# Designing an antibody Fv against a Listeria heme-degrading monooxygenase

The target is the ABM domain of the heme-degrading monooxygenase from Listeria monocytogenes serovar 1/2a.

Target sequence (residues unprefixed): VVVFEYIHLRDEEIPIFLQMYQRASLHFSETPGLQSTKLTKAMNMNKFLIISFWDSEVFFHDWKKSPLSKEITNIMRKNNTQSGFSHE

Starting Fv (heavy chain H: and light chain L:, each numbered sequentially): VH: QVQLQQWGAGLLKPSETLSLTCAVYGGSLSSNSWSWIRQPPGKGLEWIGEIFGGRFPNYNPSLKSRVTMSVDTSKNQFSLKVSSVTAADTAVYFCARFDFRGQALDVWGKGTTVTVSS VL: QSVLTQPPSASGTPGQRVSISCSGSSSNIGSQDVWWYQQLPGTAPKLLIFVNNKRPSGVPDRFSGSKSGTSASLAISGLRSEDEADYYCAAFDKSLKMIVFGTGTKVTVL

Predicted starting complex, target first:
Amino acid sequence: VVVFEYIHLRDEEIPIFLQMYQRASLHFSETPGLQSTKLTKAMNMNKFLIISFWDSEVFFHDWKKSPLSKEITNIMRKNNTQSGFSHE
Amino acid sequence: QVQLQQWGAGLLKPSETLSLTCAVYGGSLSSNSWSWIRQPPGKGLEWIGEIFGGRFPNYNPSLKSRVTMSVDTSKNQFSLKVSSVTAADTAVYFCARFDFRGQALDVWGKGTTVTVSS
Amino acid sequence: QSVLTQPPSASGTPGQRVSISCSGSSSNIGSQDVWWYQQLPGTAPKLLIFVNNKRPSGVPDRFSGSKSGTSASLAISGLRSEDEADYYCAAFDKSLKMIVFGTGTKVTVL
């Protein structure tokens, strides 16, 4: 299963997100059902795309409920940022 | 203004467990990453590890087997334990904040001198 | 076994320019942002430069940073006696999965 997550960031949010994502990515090898993940940027520097490959859709939904996924979202809010996350 | 206050036992015998605590004032542990760094006498700085988001430790691979970091969210404190200490663990130990907004280890504690006797 | 190598010392007279090199690799400086720290005797390190060349509030513009390839440099222009300290570069290393510090440079003001 391939999941696309679109992230639209304000300029001031980009360096915060990149530092957090780098730290969180050190734990991705421990994420159940995650085969691979890639962070890419769109032609517009304010938009990012996470492409992730999962053994099944259930593993992705479990990831979205996981403590690590929630801490990434929580850190973005607590650094006075509001970022839209979307997926297909 | 974030300030860090650190404390812990400064004199240990070989094989004991080093235990240090850092209290965070003016900020939340869950907003950033929180590190321990040490400096042996007359030598440079060595990063020991961090707790990301108040919950997720990343450790220096050469120390990982002996190091544990933890958080007490009710007290807004984070702690370091180093087991099985030897004279090589003698150093000044600093706690520090990695501020994601500022993209750096920007706030440091004053340091705690730890001596491991022979 | 430091991953980031600096000269052990540097010196200058007041008003001169002093530069400190930091040599790394593709797993750190070559792909990651560089930090610089000043450490006065008996004190904790103080952030001087972040993201290669940016200064935090309160750091004079006579401190400047740059990087090229796998090396970085800190320059101190208009050297003052209060600049006598130890200076460390730092960067995240992707291979080691940790922050690494340089070997340190003692700056002496003659």
């Amino acid at each position: 299963v391939v999941v696309f997550e679109y992230i639209h960031l304000r300029d001031e949010e980009i360096p915060i997100f990149l530092q957090m994502y780098q730290r969180a990515s050190l734990h991705f090898s421990e994420t159940p059902g995650l085969q691979s993940t890639k962070l890419t940027k769109a032609m517009n520097m304010n938009k990012f795309l996470i492409i992730s490959f999962w053994d099944s859709e259930v593993f992705f939904h479990d990831w979205k409920k996981s403590p690590l996924s929630k801490e990434i979202t929580n850190i973005m809010r607590k650094n006075n940022t509001q970022s839209g996350f979307s997926h297909e | 203004q974030v300030q860090l206050q650190q404390w812990g036992a400064g004199l240990l015998k070989p094989s004991e467990t080093l235990s240090l605590t850092c209290a965070v004032y003016g900020g939340s542990l869950s907003s950033n990453s929180w590190s321990w760094i040490r400096q042996p006498p007359g030598k440079g700085l060595e990063w020991i590890g961090e707790i990301f988001g108040g919950r997720f430790p990343n450790y220096n691979p050469s120390l990982k087997s002996r190091v544990t970091m933890s958080v007490d969210t009710s007290k807004n404190q984070f702690s370091l334990k180093v087991s099985s200490v030897t004279a090589a663990d003698t150093a000044v130990y600093f706690c520090a904040r990695f501020d994601f907004r500022g993209q750096a280890l920007d706030v440091w504690g004053k340091g705690t001198t730890v001596t491991v006797s022979s | 076994q430091s991953v980031l190598t600096q000269p052990p010392s540097a010196s200058g007279t007041p008003g001169q320019r002093v530069s400190i090199s930091c040599s790394g690799s593709s797993s750190n400086i070559g792909s990651q942002d560089v930090w610089w720290y000043q450490q006065l005797p008996g004190t904790a390190p103080k952030l001087l430069i972040f993201v290669n060349n940016k200064r935090p509030s309160g750091v004079p513009d006579r401190f400047s940073g740059s990087k090229s390839g796998t090396s970085a440099s800190l320059a101190i222009s208009g050297l003052r006696s209060e600049d006598e300290a130890d200076y460390y570069c730092a960067a995240f290393d992707k291979s080691l999965k940790m922050i690494v510090f340089g070997t340190g440079t003692k700056v002496t003001v003659l």

All structures and binding effects here are computed predictions that only experiments could confirm.

## The heavy-chain loops and CDR-L3

Q: What comes of combining H:p.Ser30Gln, H:p.Ser31Leu, H:p.Phe98Leu and H:p.Gln103His? Both serines contact target Lys78, and the H:Ser31 backbone hydrogen-bonds to Asn79. H:Phe98 rests against Gln19 and Arg23, and H:Gln103 against Pro15.

A: The mutant ranks far worse than the starting design, which remains the incumbent, or best design so far. It cannot be placed reliably on the target, so no single swap can be blamed.

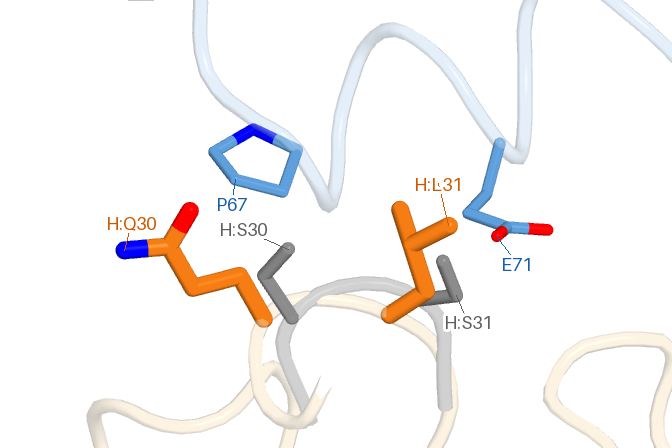
H:p.Ser31Leu and H:p.Ser30Gln near target Pro67 and Glu71, with the old binder overlaid on the new pose, old side chains gray, new ones orange and target residues blue. Here and below, any dashes link polar atoms that lie close in one sampled model; the discussion ignores those that don't recur across predictions.

Q: How about H:p.Ser30Trp, H:p.Asn32Glu, H:p.Arg101Asn and L:p.Phe92Gln? H:Ser30 hydrogen-bonds to target Lys78, and H:Asn32 grazes Asn79. H:Arg101 meets Ile16 and bonds to the Asn79 backbone, while L:Phe92 covers Gln22 and Leu26.

A: This set ranks far worse, and its pose is uncertain. Taking an aromatic ring off hydrophobic Leu26 may contribute, though that swap is not isolated.

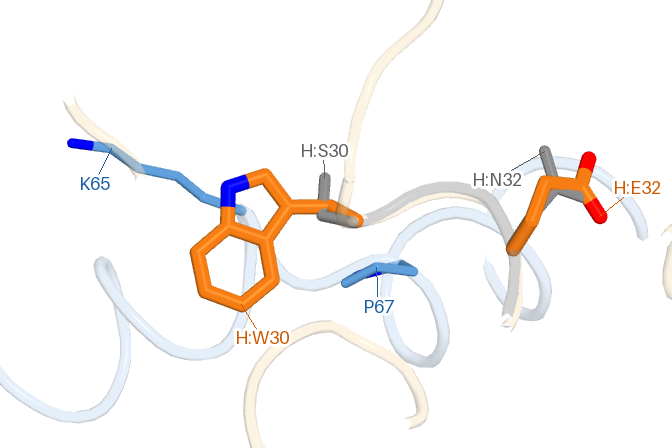
H:p.Ser30Trp and H:p.Asn32Glu near target Lys65 and Pro67, with the old binder overlaid on the new pose.

Q: L:Lys97 lies against target Leu26. What does L:p.Lys97Ile do alone?

A: It ranks about the same and is not kept. Isoleucine still meets Leu26, and heavy-chain hydrogen bonds appear as some packing on Glu71 and Gln19 disappears. Gains and losses may cancel.

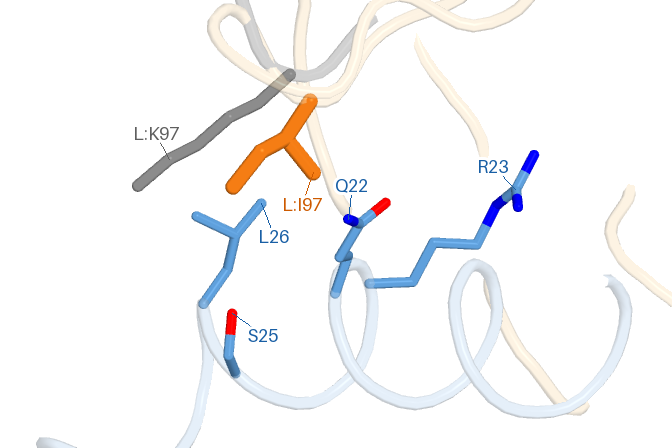
L:p.Lys97Ile beside target Gln22, Arg23, Ser25 and Leu26, with the old binder overlaid on the new pose.

Q: H:Arg101 touches target Ile16 and hydrogen-bonds to the Asn79 backbone. How does H:p.Arg101Trp fare?

A: The mutant ranks worse. Tryptophan spreads over Glu12, Ile16 and Asn79, but the hydrogen bond goes, H:Phe98 leaves Arg23 and H:Phe100 leaves Ile75. The bulky ring probably unsettles CDR-H3 more than its packing repays.

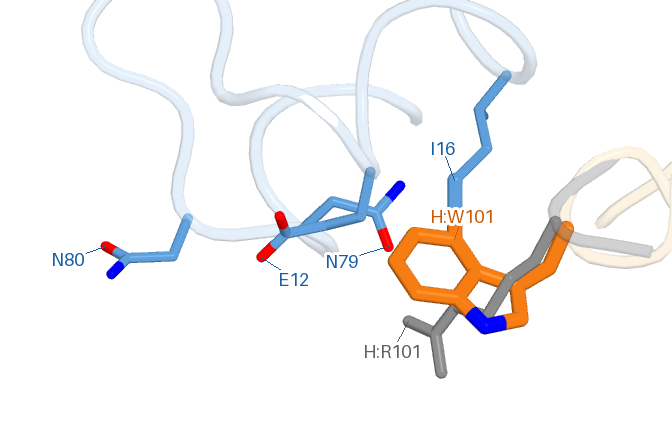
H:p.Arg101Trp among target Glu12, Ile16, Asn79 and Asn80.

Q: What follows from H:p.Ser30Arg, H:p.Gly53Leu, H:p.Phe100Leu and H:p.Gln103Lys? H:Ser30 bonds to target Lys78, and H:Gly53 skims Glu71 and Ile75. H:Phe100 sits among Gln19, Met20, Arg23 and Ile75, and H:Gln103 meets Pro15.

A: It probably ranks worse, so the incumbent stays. H:Arg30 finds no steady partner, H:Leu53 meets Glu71, H:Leu100 lies on Ile16 and Gln19, and H:Lys103 also reaches Gln19. Salt bridges form elsewhere, but H:Phe52 loses Ala24 and Ile75, perhaps crowded by its new neighbor.

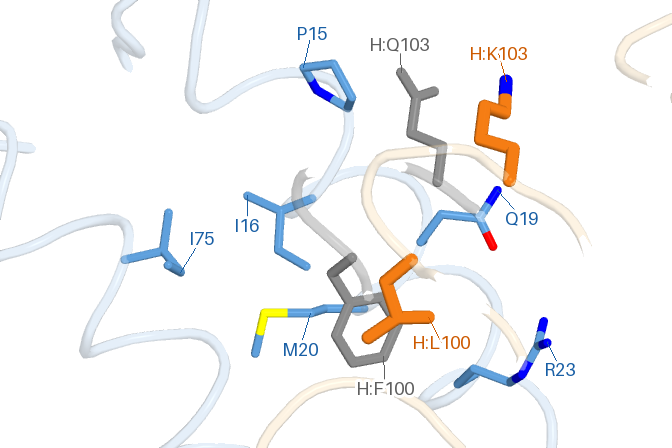
H:p.Phe100Leu and H:p.Gln103Lys with target Pro15, Ile16, Gln19, Met20, Arg23 and Ile75.

Q: And H:p.Phe100Leu by itself, replacing the ring that contacts target Gln19, Met20, Arg23 and Ile75?

A: It ranks roughly level with the incumbent, which stays. Leucine only brushes this patch, suggesting that the ring contributes less than its contacts imply.

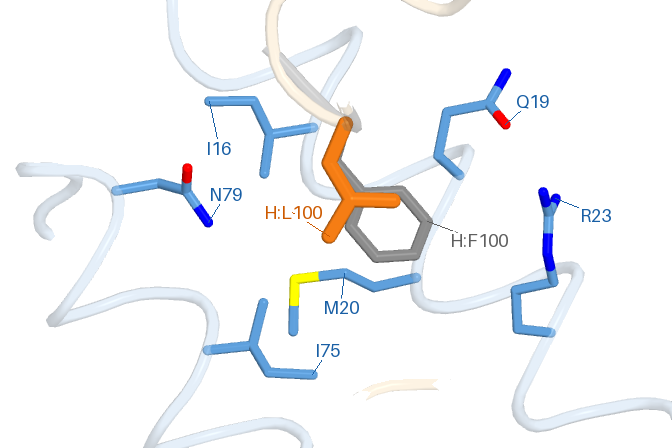
H:p.Phe100Leu facing target Ile16, Gln19, Met20, Arg23, Ile75 and Asn79.

Q: Where do H:p.Asn32Gly, H:p.Gly53Leu, H:p.Phe98Trp and H:p.Gln103Lys lead? H:Asn32 grazes target Asn79, and H:Gly53 grazes Glu71 and Ile75. H:Phe98 leans on Gln19 and Arg23, and H:Gln103 on Pro15.

A: Together they rank worse. H:Gly32 has no lasting contact, H:Leu53 reaches Met20 and Ile75, H:Trp98 hydrogen-bonds to Gln19, and H:Lys103 lies against Gln19. However, H:Glu50, H:Phe52 and H:Phe56 lose packing on Arg23, Ile75 and Glu71 respectively, so a disturbed CDR-H2 may outweigh the gains.

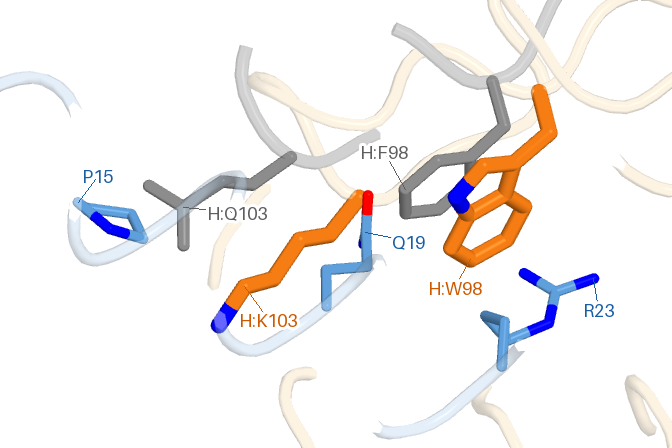
H:p.Phe98Trp and H:p.Gln103Lys beside target Pro15, Gln19 and Arg23.

## Around CDR-L1 and target Gln22

Q: L:Gln32 hydrogen-bonds to target Gln22. What is the effect of L:p.Gln32Glu?

A: This mutant ranks better and becomes the incumbent. Glutamate keeps the bond, the H:Pro57 backbone gains one to His27, and H:Phe100 picks up Ile16. A carboxylate of much the same shape is likely a better acceptor for the amide of Gln22.

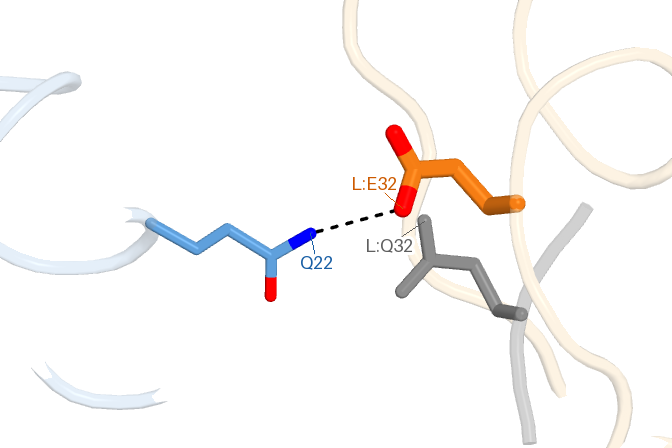
L:p.Gln32Glu next to target Gln22.

Q: What if H:p.Ser30Arg and H:p.Phe100Leu accompany the reversal L:p.Glu32Gln? H:Ser30 now skims target Glu71, H:Phe100 contacts Ile16, Gln19, Met20 and Arg23, and L:Glu32 bonds to Gln22.

A: The combination ranks worse. H:Arg30 forms a salt bridge with Glu71 but sits against the like charge of Lys78, while H:Leu100 and L:Gln32 make only glancing contact. Given the earlier single swaps, losing the glutamate is a plausible cause.

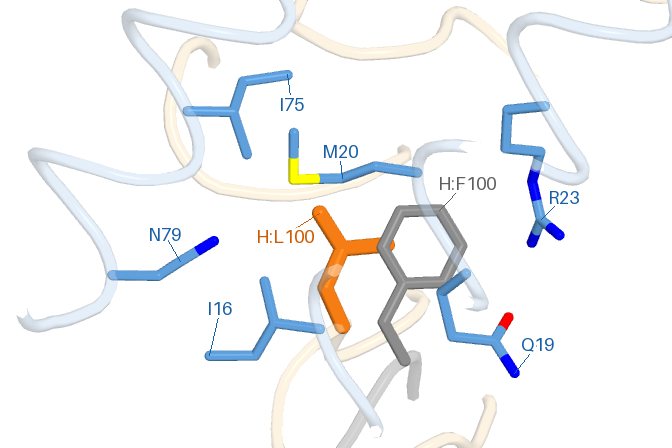
H:p.Phe100Leu with target Ile16, Gln19, Met20, Arg23, Ile75 and Asn79.

## The loops around target Met20, Arg23 and Leu26

Q: How do H:p.Ser30Arg, H:p.Ser33Ile and L:p.Lys97Ile fare together? H:Ser30 just reaches target Glu71, H:Ser33 just reaches Arg23, and L:Lys97 rests on Leu26.

A: They rank slightly better, and all are carried forward. H:Arg30 stays marginal, but H:Ile33 presses against Arg23, and L:Ile97 spans Gln22, Arg23 and Leu26. H:Asn58 gains a hydrogen bond to the Arg23 backbone and L:Glu32 one to Gln19, though H:Phe98 loses its packing. The isoleucines may suit the hydrocarbon surfaces of this helix, including the stem of Arg23, but the credit cannot be divided here.

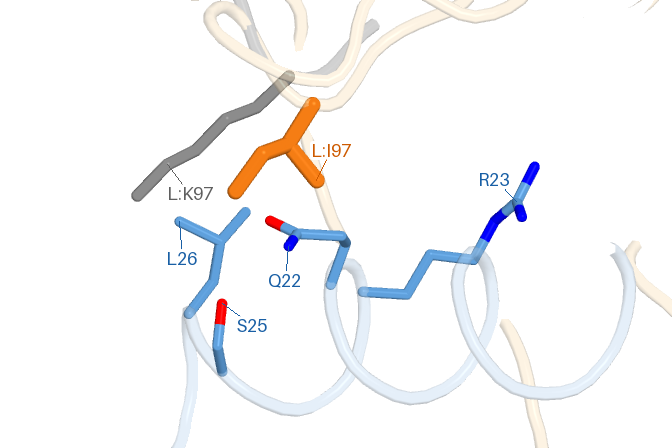
L:p.Lys97Ile beside target Gln22, Arg23, Ser25 and Leu26, with the old binder overlaid on the new pose.

Q: What about H:p.Asn32Gly, H:p.Phe100Ser, H:p.Ala104Ser and L:p.Val51Gln? Of the old residues, only H:Phe100 steadily touches the target, at Ile16, Met20 and Ile75.

A: Ranking slightly better, this mutant takes over as incumbent. H:Ser100 merely grazes Ile16, and the other new residues make no steady contact, so their own contacts do not explain the gain. H:Ile33 adds Met20 and H:Phe98 regains Arg23, possibly because the loops have more room to settle.

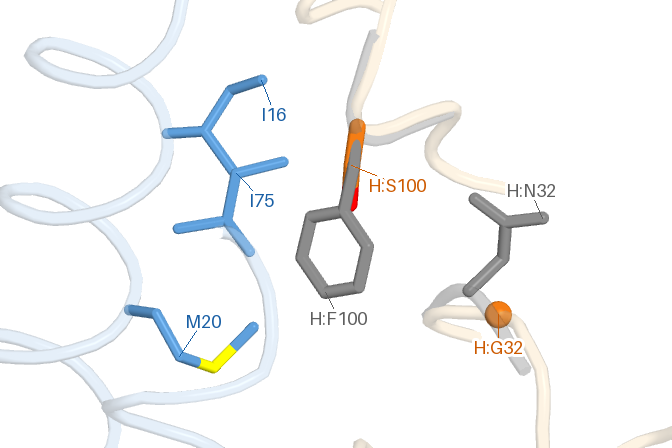
H:p.Phe100Ser and H:p.Asn32Gly with target Ile16, Met20 and Ile75.

Q: What happens with H:p.Ile33Thr, H:p.Ser100Leu and L:p.Ile97Lys? H:Ile33 lies on target Met20 and Arg23, H:Ser100 brushes Ile16, and L:Ile97 covers Gln22 and Leu26.

A: The result ranks far worse. H:Leu100 gains Gln19 and Ile75, but H:Thr33 scarcely reaches Arg23 and L:Lys97 keeps only Leu26. The bonds from H:Pro57 to His27 and from H:Asn58 to the Arg23 backbone also vanish. Losing the isoleucines' packing is a likely cause.

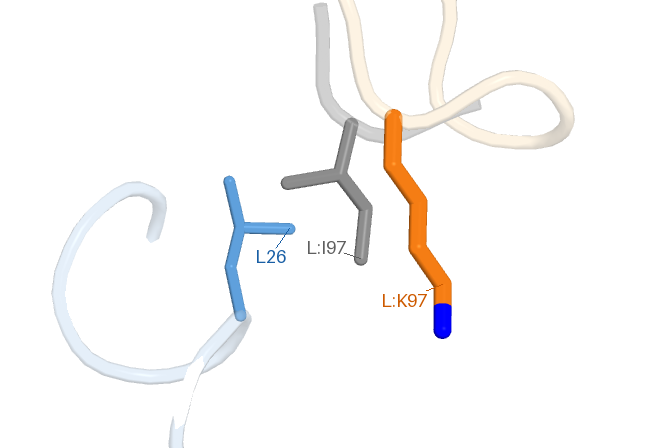
L:p.Ile97Lys at target Leu26, with the old binder overlaid on the new pose.

Q: How does a mutant with H:p.Phe52Tyr, H:p.Arg55Ile, H:p.Phe98Asp and L:p.Ile97Leu compare? H:Phe52 nestles among target Met20, Arg23, His27, Leu68 and Glu71. H:Arg55 touches Pro67, H:Phe98 touches Arg23, and L:Ile97 meets Gln22 and Leu26.

A: It ranks far worse, with no dependable pose to interpret. Burying a hydroxyl at H:52 or a charge at H:98 could be costly, but both ideas are conjecture.

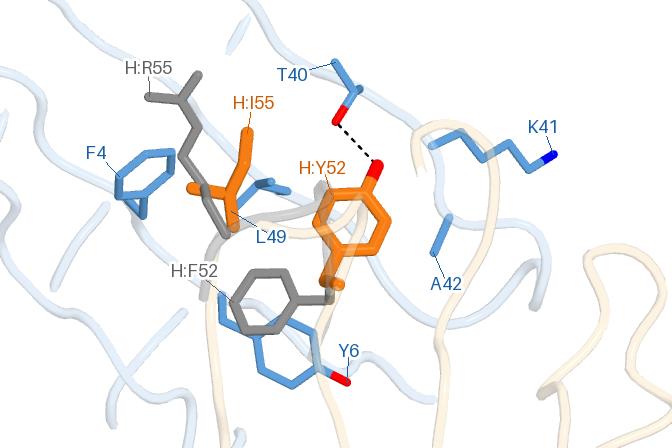
H:p.Phe52Tyr and H:p.Arg55Ile near target Phe4, Tyr6, Thr40, Lys41, Ala42 and Leu49, with the old binder overlaid on the new pose.

Q: With L:Ile97 against target Gln22 and Leu26, what does L:p.Ile97Lys do on its own?

A: This single swap ranks far worse. Lysine retains Leu26 but drops Gln22, H:Phe52 loses Met20 and Glu71, and H:Phe56 loses His27. A new salt bridge from H:Arg30 to Glu71 does not compensate. Lysine and isoleucine rank alike in the starting design, so the preference appears to depend on the swaps adopted since, perhaps because isoleucine now helps keep CDR-H2 seated.

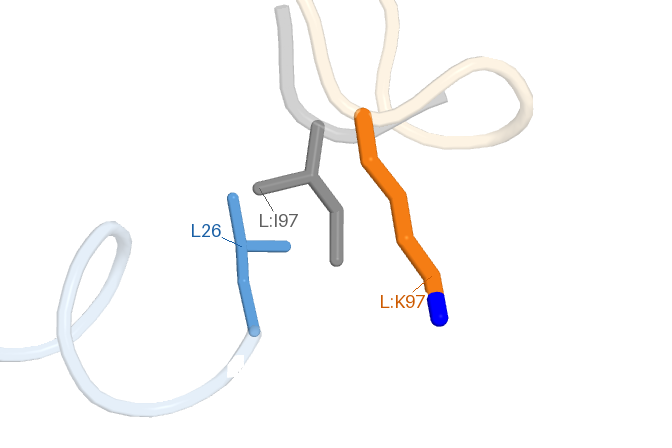
L:p.Ile97Lys beside target Leu26, with the old binder overlaid on the new pose.

Q: What do H:p.Ile33Glu, H:p.Glu50Gln, H:p.Phe56Trp and H:p.Ser100Phe bring? H:Ile33 contacts target Met20 and Arg23, and H:Glu50 forms a salt bridge with Arg23. H:Phe56 lies among His27, Pro67, Leu68 and Glu71, and H:Ser100 skims Ile16.

A: The mutant ranks far worse, and its position on the target is unresolved. Neutral glutamine cannot keep the salt bridge and the larger rings may crowd the site, but the causes cannot be separated.

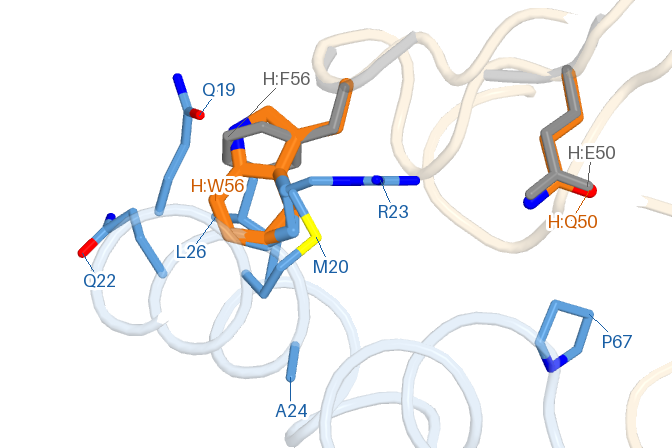
H:p.Phe56Trp and H:p.Glu50Gln near target Gln19, Met20, Arg23, Leu26 and Pro67, with the old binder overlaid on the new pose.

## The whole interface

The best design overall ranks far better than the start and has a confidently predicted interface. It carries H:p.Ser30Arg, H:p.Asn32Gly, H:p.Ser33Ile, H:p.Phe100Ser, H:p.Ala104Ser, L:p.Gln32Glu, L:p.Val51Gln and L:p.Lys97Ile.

Final sequence: VH: QVQLQQWGAGLLKPSETLSLTCAVYGGSLRSGIWSWIRQPPGKGLEWIGEIFGGRFPNYNPSLKSRVTMSVDTSKNQFSLKVSSVTAADTAVYFCARFDSRGQSLDVWGKGTTVTVSS VL: QSVLTQPPSASGTPGQRVSISCSGSSSNIGSEDVWWYQQLPGTAPKLLIFQNNKRPSGVPDRFSGSKSGTSASLAISGLRSEDEADYYCAAFDKSLIMIVFGTGTKVTVL

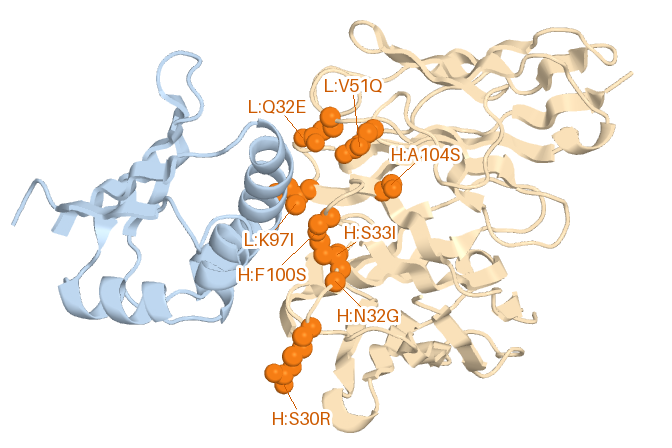
The final complex, with the target pale blue, the binder pale orange and side chains that differ from the start as orange spheres.

The predictions favor a binder that covers the target helix from Gln19 to His27 with hydrophobic side chains and well-placed acids. The clearest evidence supports glutamate at L:32, accepting a hydrogen bond from Gln19 or Gln22, and isoleucine at L:97, against Gln22 and Leu26, once the other swaps are present. Isoleucine at H:33, over Met20 and Arg23, also looks favorable, though it is only tested in combination.

In the modelled complex, H:Glu50 pairs with Arg23, H:Phe98 and L:Phe92 lie along the helix, and H:Phe52 and H:Phe56 bridge from it to Leu68 and Glu71. H:Asn58, H:Gln103 and the H:Pro57 backbone add hydrogen bonds. These residues look worth keeping, although none is tested alone. H:100 appears not to need a ring.

The predictions disfavor tryptophan in place of H:Arg101, lysine at L:97 in the final setting, and combinations that put leucine at H:53 or alter H:Glu50, H:Phe52, H:Phe56, H:Phe98 or L:Phe92.